The target is a carrier domain-containing protein from Bacteria candidate phyla.

Target sequence: MQRGILKLTNDEVKELLNHFNLENHKDTPLGNKLGSIDLNLSEVEILLSEDEVETIMDEIGIPVGNITMDSLIQKLSNFMMTLRS

Starting binder sequence: SEELYRGLRQFLERNAAEARISAYYLLRQGDEEVRRLLAEILEDDELVERSVDASVARYARKSPGGSASPEAKEAFRAKVRESFANLRALARAQ

Predicted starting complex, target first:
Amino acid sequence: MQRGILKLTNDEVKELLNHFNLENHKDTPLGNKLGSIDLNLSEVEILLSEDEVETIMDEIGIPVGNITMDSLIQKLSNFMMTLRS
Amino acid sequence: SEELYRGLRQFLERNAAEARISAYYLLRQGDEEVRRLLAEILEDDELVERSVDASVARYARKSPGGSASPEAKEAFRAKVRESFANLRALARAQ
Repeated sequence: MQRGILKLTNDEVKELLNHFNLENHKDTPLGNKLGSIDLNLSEVEILLSEDEVETIMDEIGIPVGNITMDSLIQKLSNFMMTLRS
Repeated sequence: SEELYRGLRQFLERNAAEARISAYYLLRQGDEEVRRLLAEILEDDELVERSVDASVARYARKSPGGSASPEAKEAFRAKVRESFANLRALARAQ
């Protein structure tokens, strides 16, 4: 199973958490990692597996975008390509 | 081209969130032929309906315990439908 570190800005993390239902992922490694993020940091690093990235992609879907959401989507896509290389 | 159309269609029929995110990116930054073919594929209501159903099934299999509540499945179905509607709107705007 491939794992890597995804780097997100504070704003991108907030957008992710706006779309990610932490209650539905309670008591899972992913839910615990996302729920423990320090939102005071300007940049966040998250260790994620391919399956965890797919779960995040499921939760965010394709919303009507803003600049921050577009950046998040692009980072997730690029990160997945990196994990599969 | 016929091969490109078939490949793009098969890729979307993987019915994973990654495929829809890649389509979003290609509609915004892909070349004209790719964007046109994706727009054509996204207008296929039978493909979209099958993809929504298959995506919900995939989501349920990946959920903790290998299943998901009816409420969780319906919320996810609405999310996938919205995603396809947003992709279709993006394709039509070009």

Every structure and every statement about binding here comes from computation, not from experiment.

## Mutant 1: L87A

Leu87, in the binder's fifth helix, rests against the target's Ile62. Shortening it to alanine is predicted to be tolerated, with essentially no change in binding. Ala87 makes no lasting contact, but binder residues 21, 24 and 83 also cover Ile62 in the starting design, which may make the leucine dispensable. The starting design remains the baseline.

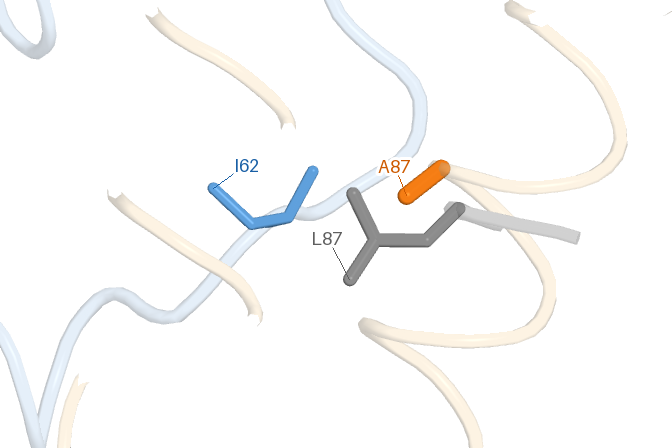
L87A beside the target's Ile62, with the old side chain in gray, the new one in orange and target residues in blue. The close-ups each come from a single predicted structure, whose polar contacts are dashed; the description keeps to bonds found in a majority of the models.

## Mutant 2: E18R

Glu18, in the binder's second helix, forms a salt bridge with the target's Arg84 while lying near the like-charged Glu54. The arginine mutant is predicted to bind worse and is dropped. Arg18 pairs with the target's Glu50 and Glu54 but now faces a like charge in Arg84, and the binder's Lys62 loses its salt bridges. The new pairings apparently do not repay those costs.

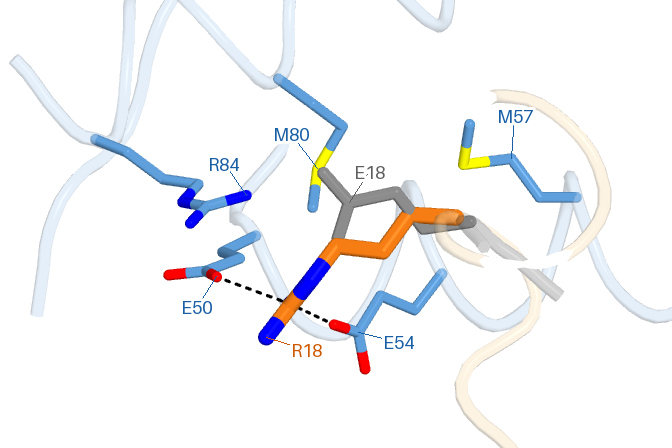
E18R with the target's Glu50, Glu54, Met57, Met80 and Arg84.

## Mutant 3: R20M/L87Y

The binder's Arg20, in helix 2, only grazes the target's Ile62, while Leu87 lies against it. Together the edits give a large predicted loss and are discarded. No reliable binding mode emerges. Tyrosine may crowd a site where alanine fits, but the removal of the arginine's charge could also be responsible.

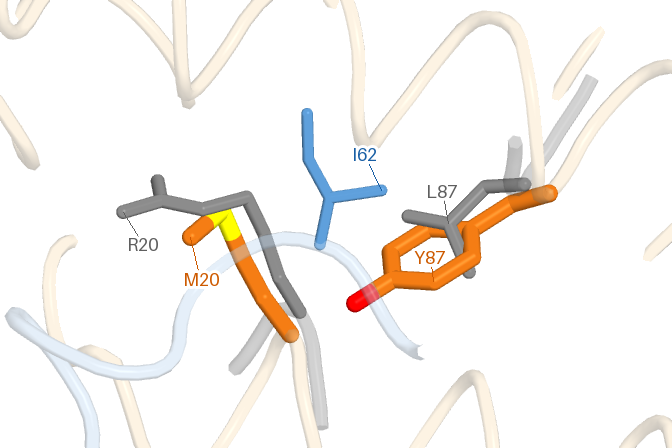
R20M/L87Y around the target's Ile62.

## Mutant 4: Y24E

Tyr24, in binder helix 2, contacts the target's Ile62 and hydrogen-bonds to Asp70. With glutamate here, the design is expected to be a much weaker binder, so tyrosine stays. The mutant cannot be placed on the target with confidence. Plausibly, glutamate both strips the cover from a hydrophobic residue and brings a negative charge toward Asp70.

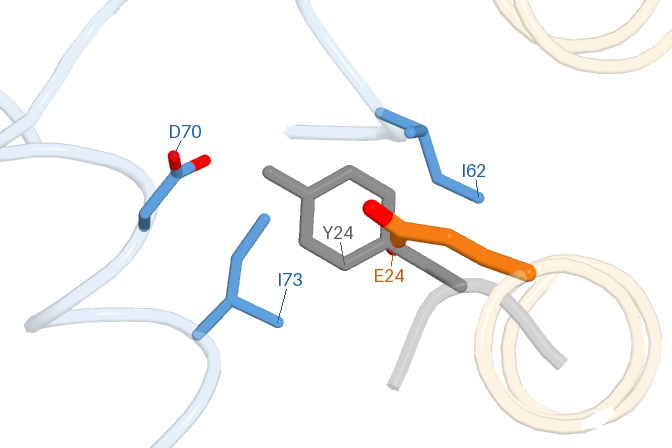
Y24E with the target's Ile62, Asp70 and Ile73.

## Mutant 5: Y25F

The neighboring binder residue, Tyr25, leans on the target's Gln74. Removing its hydroxyl is predicted to boost binding, and Y25F enters the baseline. Phe25 keeps the Gln74 contact and also reaches Ile73. A wholly nonpolar ring probably settles more easily against this target helix, since it has no hydroxyl to draw out of water.

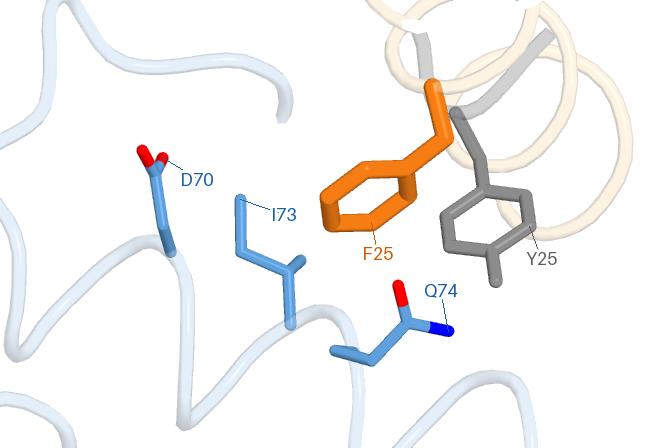
Y25F with the target's Asp70, Ile73 and Gln74.

## Mutant 6: Y24F/K62R

The binder's Tyr24 now touches the target's Ile62, Asp70 and Ile73 and hydrogen-bonds to Asp70. Its Lys62, in helix 4, forms salt bridges with Glu54 and Asp58. The pair of edits is predicted to be advantageous, and both are carried forward.

Phe24 retains only the Ile62 contact. Arg62 keeps the lysine's salt bridges, adds one to Asp51, and hydrogen-bonds to Thr55 and the Asp51 backbone. Arginine's broad guanidinium group can engage several oxygens at once, which should suit this acidic patch, although neither edit is tested alone.

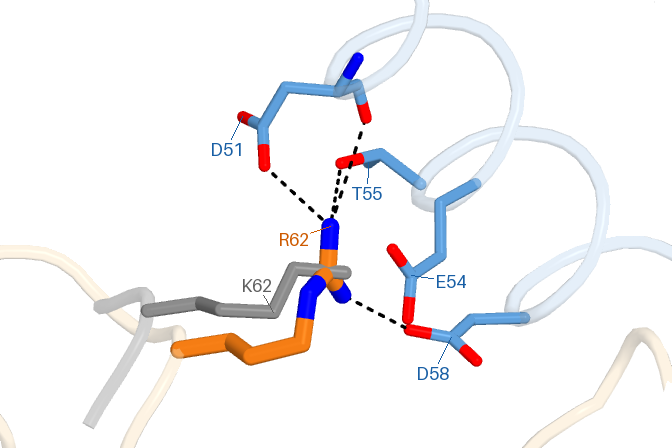
K62R with the target's Asp51, Glu54, Thr55 and Asp58.

## Mutant 7: R20Q/N86Q

The binder's Arg20 lies against the target's Ile62. Asn86, in binder helix 5, hydrogen-bonds to the Ile62 backbone and touches Val64. This mutant is predicted to bind far worse and is set aside.

Gln20 still meets Ile62, but Gln86 merely brushes Pro63 and Val64, and the binder's Ser83 also loses its backbone hydrogen bond. Such bonds demand precise geometry, so an extra methylene may disrupt them, though the lost charge at position 20 could contribute.

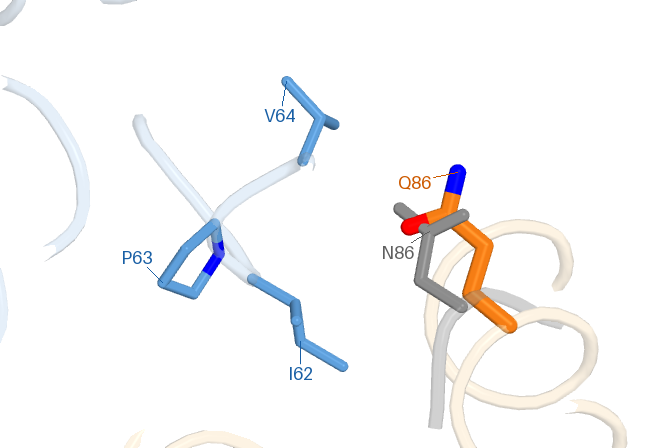
N86Q beside the target's Ile62, Pro63 and Val64.

## Mutant 8: F25Y/F76L

The binder's Phe25 contacts the target's Ile73, Gln74 and Ser77, and Phe76, in helix 5, sits against Asp58. The combination is predicted to be severely damaging, and the baseline stands.

Tyr25 hydrogen-bonds to the Gln74 backbone but leaves Ser77, while Leu76 still touches Asp58. The binder's Arg58 and Arg62 both lose their salt bridges to Glu54. Restoring the hydroxyl reverses an earlier predicted gain and probably explains part of the loss; the leucine's share is unknown.

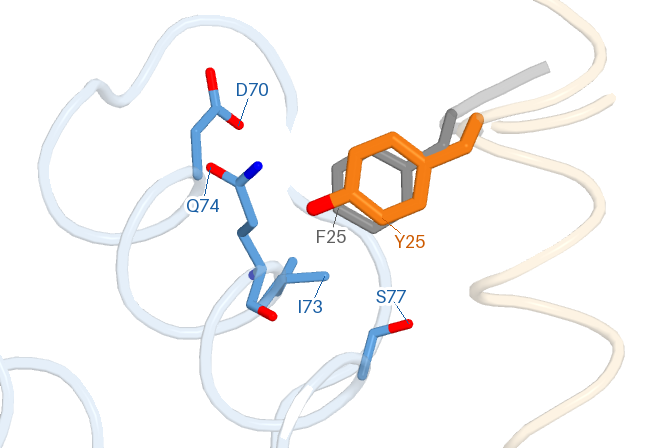
F25Y with the target's Asp70, Ile73, Gln74 and Ser77.

## Mutant 9: S22I

Ser22, in binder helix 2, has no persistent contact with the target. The isoleucine mutant is expected to be a stronger binder and becomes the baseline.

Ile22 itself only skims the target's Met80 and Met81. Elsewhere, the binder's Phe11 gains a contact with Met81 and Asn15 a hydrogen bond to Arg84, while Phe25 leaves Ile73 and Gln74. The benefit may therefore be indirect, with the larger nonpolar side chain helping the binder settle toward the methionines.

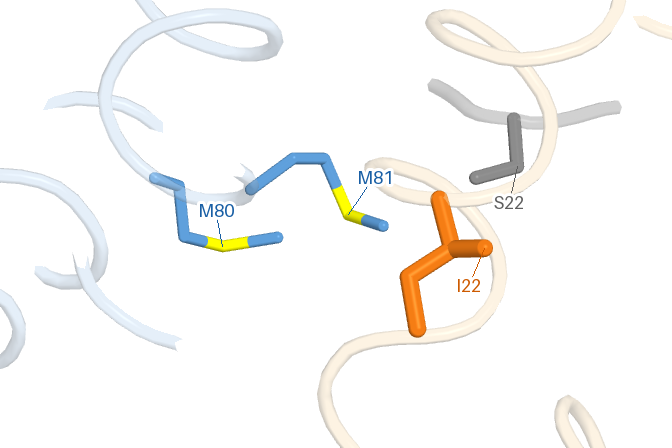
S22I near the target's Met80 and Met81.

## Mutant 10: E18D/F76I

The binder's Glu18 now lies against the target's Met80 and Arg84 and keeps its salt bridge to Arg84. Phe76 contacts Asp58. These edits are predicted to diminish binding sharply, and neither is kept.

Asp18 preserves the salt bridge and the Met80 contact but no longer packs along Arg84, and Ile76 scarcely reaches Asp58. Both side chains are smaller, so looser packing at either site could be the cause.

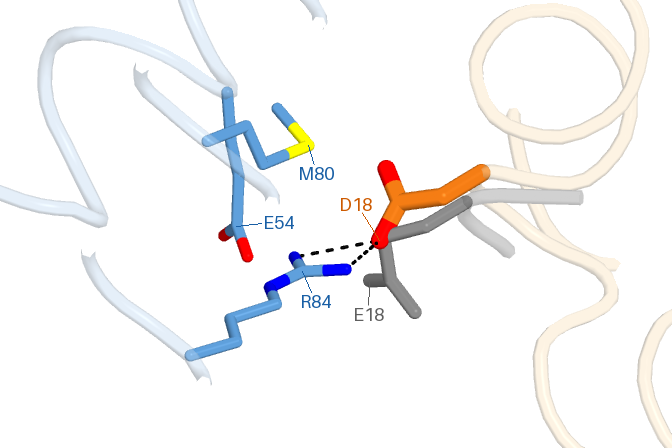
E18D with the target's Glu54, Met80 and Arg84.

## Mutant 11: I21F

Ile21, in binder helix 2, nestles among the target's Met57, Ser77 and Met80. Phenylalanine brings a predicted loss and is not adopted. The ring keeps Met57 but trades Met80 for Gly61 and Ile62, and the binder's contacts from Phe11 to Met81 and from Asn15 to Arg84 disappear. The site seems better shaped for a compact, branched side chain.

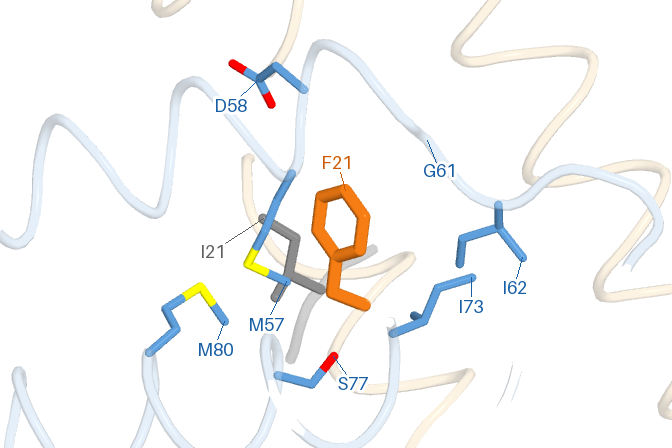
I21F amid the target's Met57, Gly61, Ile62, Ser77, Met80 and nearby residues.

## Mutant 12: E18T

This edit puts a short, neutral side chain in place of the binder's Glu18, which touches the target's Met80 and pairs with Arg84 near Glu54. It is predicted to be highly damaging, and glutamate is retained.

Thr18 still touches Arg84 and escapes the like charge of Glu54, but it forfeits the salt bridge and the Met80 contact. Taken with the arginine and aspartate mutants, this suggests that the position needs negative charge and perhaps glutamate's reach as well.

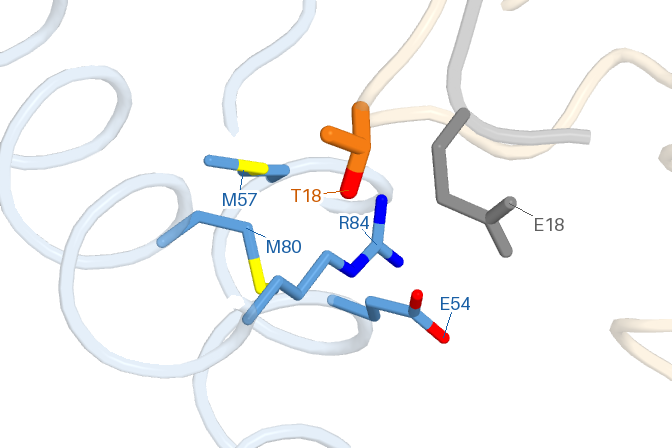
E18T with the target's Glu54, Met57, Met80 and Arg84.

## Mutant 13: N15W

Asn15, in the loop between the binder's first two helices, hydrogen-bonds to the target's Arg84. With tryptophan, the design is predicted to bind much worse, leaving the baseline unchanged. Trp15 finds no stable partner, and the binder's Phe11 comes away from Met81. The small amide probably helps secure this edge of the interface in a way the bulky ring cannot.

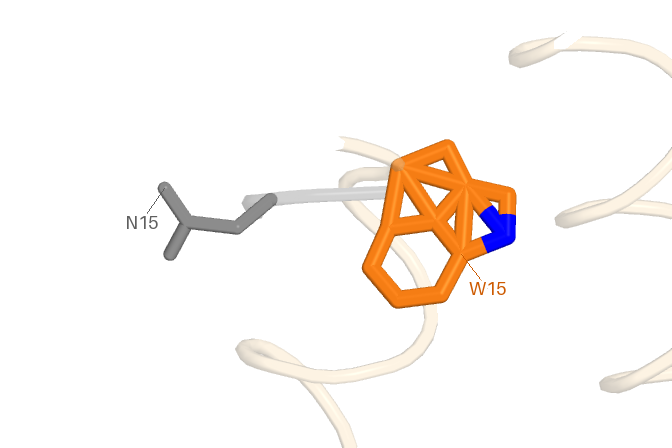
N15W, with the old binder overlaid on the new pose and no target residue near enough to draw.

## Mutant 14: N15K/F25E

Here the binder's Asn15, bonded to the target's Arg84, changes together with Phe25, which now rests on Ser77, Asn78 and Met81. The result is a large predicted loss, and both edits are dropped.

Lys15 makes no lasting contact, and Glu25 touches only Gln74. Either could be at fault: lysine is a poor partner for a positive arginine, and glutamate cannot supply a ring's broad nonpolar face.

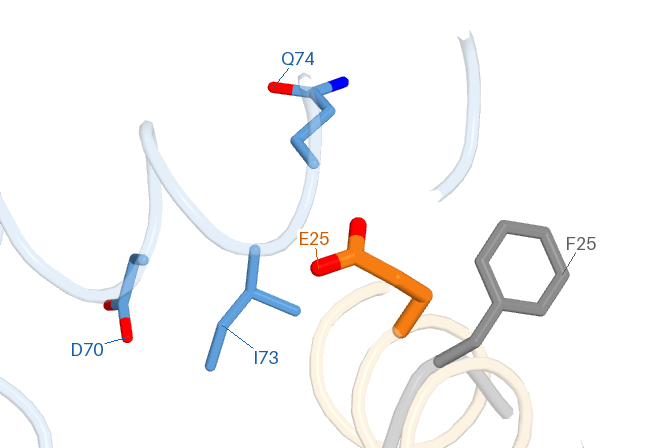
F25E with the target's Asp70, Ile73 and Gln74, the old binder overlaid on the new pose.

## Mutant 15: Q29Y/F76Y

Gln29, in binder helix 2, hydrogen-bonds to the target's Gln74, and the binder's Phe76 lies against Asp58. The double tyrosine mutant is expected to be a far weaker binder and is not kept. It has no dependable modelled pose, so contacts cannot explain the result. Phe76 has now been replaced in several unfavorable mutants, but never on its own.

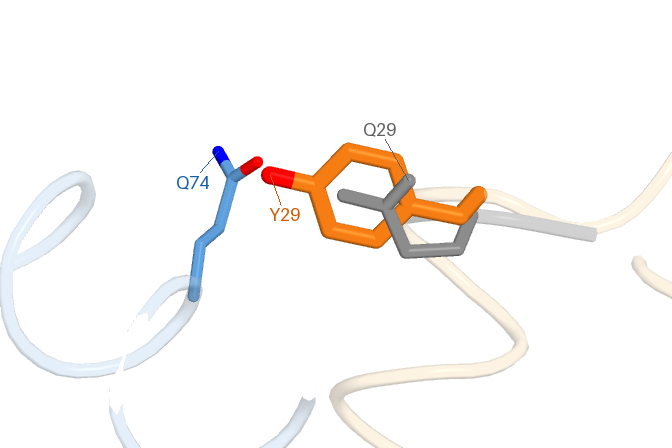
Q29Y near the target's Gln74, with the mutant overlaid on the earlier design's pose.

## Mutant 16: F11Y/L90I

Phe11, in binder helix 1, contacts the target's Met81, while Leu90, in helix 5, hardly reaches Val64. The mutant is predicted to bind better, and both edits join the baseline.

Tyr11 preserves the Met81 contact, and Ile90 now sits properly against Val64. Isoleucine's different branching may improve the fit to this target loop, but the two edits' contributions cannot be separated.

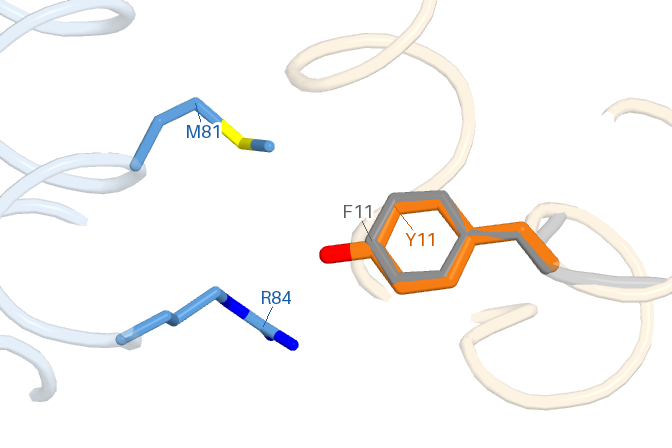
F11Y with the target's Met81 and Arg84.

## Mutant 17: R62Y

The binder's Arg62 forms salt bridges with the target's Asp51 and Glu54. Tyrosine is predicted to diminish binding greatly, so arginine remains. Tyr62 makes only glancing contact with the two acids. Lysine and arginine both form salt bridges here, which points to positive charge as the missing property.

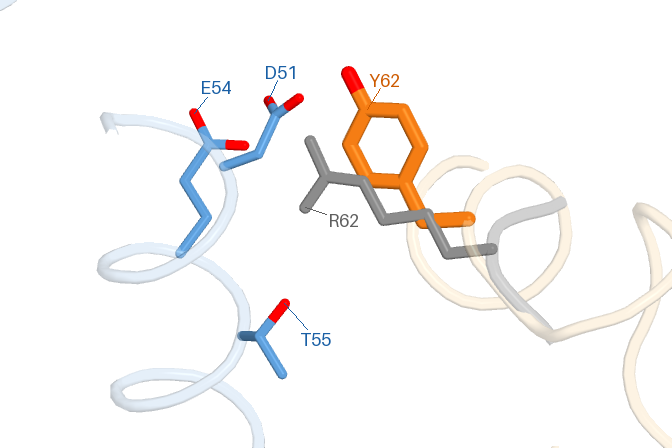
R62Y with the target's Asp51, Glu54 and Thr55.

## Mutant 18: F24Q/S83Y

The binder's Phe24 covers the target's Ile62, Ile73 and Gln74. Ser83, in binder helix 5, touches Ile62 and hydrogen-bonds to its backbone. A steep predicted loss follows, and neither edit is carried forward.

No trustworthy pose is found. Glutamine, like glutamate earlier, removes the ring from a hydrophobic patch, while tyrosine may be too large for serine's close approach to the backbone. Either could account for the outcome.

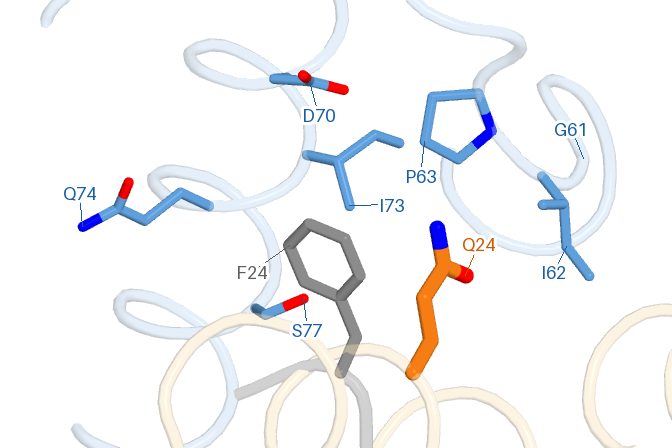
F24Q with the target's Ile62, Ile73, Gln74 and surrounding residues.

## Mutant 19: Y11L

The binder's Tyr11 lies against the target's Met81. Leucine is predicted to be very damaging and is rejected. Leu11 has no lasting target contact, the binder shifts position, and Asn15 loses its hydrogen bond to Arg84. Phenylalanine and tyrosine both reach Met81, suggesting that the site needs an aromatic ring, a common partner for methionine sulfur.

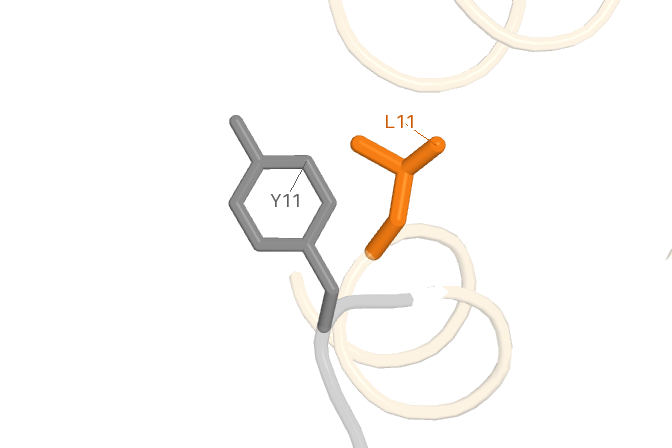
Y11L, with the old binder overlaid on the new pose and no target residue within drawing range.

## The final design

The best design is mutant 16, which carries F11Y/S22I/Y24F/Y25F/K62R/L90I. It is predicted to bind far better than the starting design, and its interface is modelled with confidence.

Final binder sequence: SEELYRGLRQYLERNAAEARIIAFFLLRQGDEEVRRLLAEILEDDELVERSVDASVARYARRSPGGSASPEAKEAFRAKVRESFANLRAIARAQ

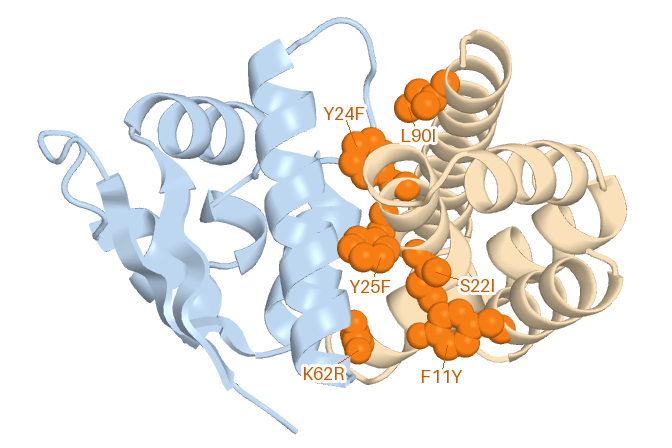
The final complex, with the target in pale blue, the binder in pale orange and side chains that differ from the start as orange spheres.

## What the target wants

The predictions favor a nonpolar center built on binder helix 2: compact Ile21 against the target's Met57 and Met80, a ring at 24 over Ile62 and Ile73, and phenylalanine at 25 against Ser77 and Met81. Isoleucine at 22 seems to help indirectly, and an aromatic residue at 11 extends the cover over Met81.

Around this center, they favor matched polar groups. The binder's Glu18 and Asn15 engage the target's Arg84, while its Arg20, Arg58 and Arg62 face the acidic patch of Asp51, Glu54 and Asp58. The binder's small Ser83 and Asn86 hydrogen-bond to the target's Ile62 backbone, and Ile90 meets Val64. Evidence for these last positions, as for keeping Phe76, comes only from paired edits.

The predictions argue against replacing the rings at binder positions 24 and 25 with polar side chains, adding bulk at 15 or 21, losing the ring at 11, or removing the charge at 18 or 62.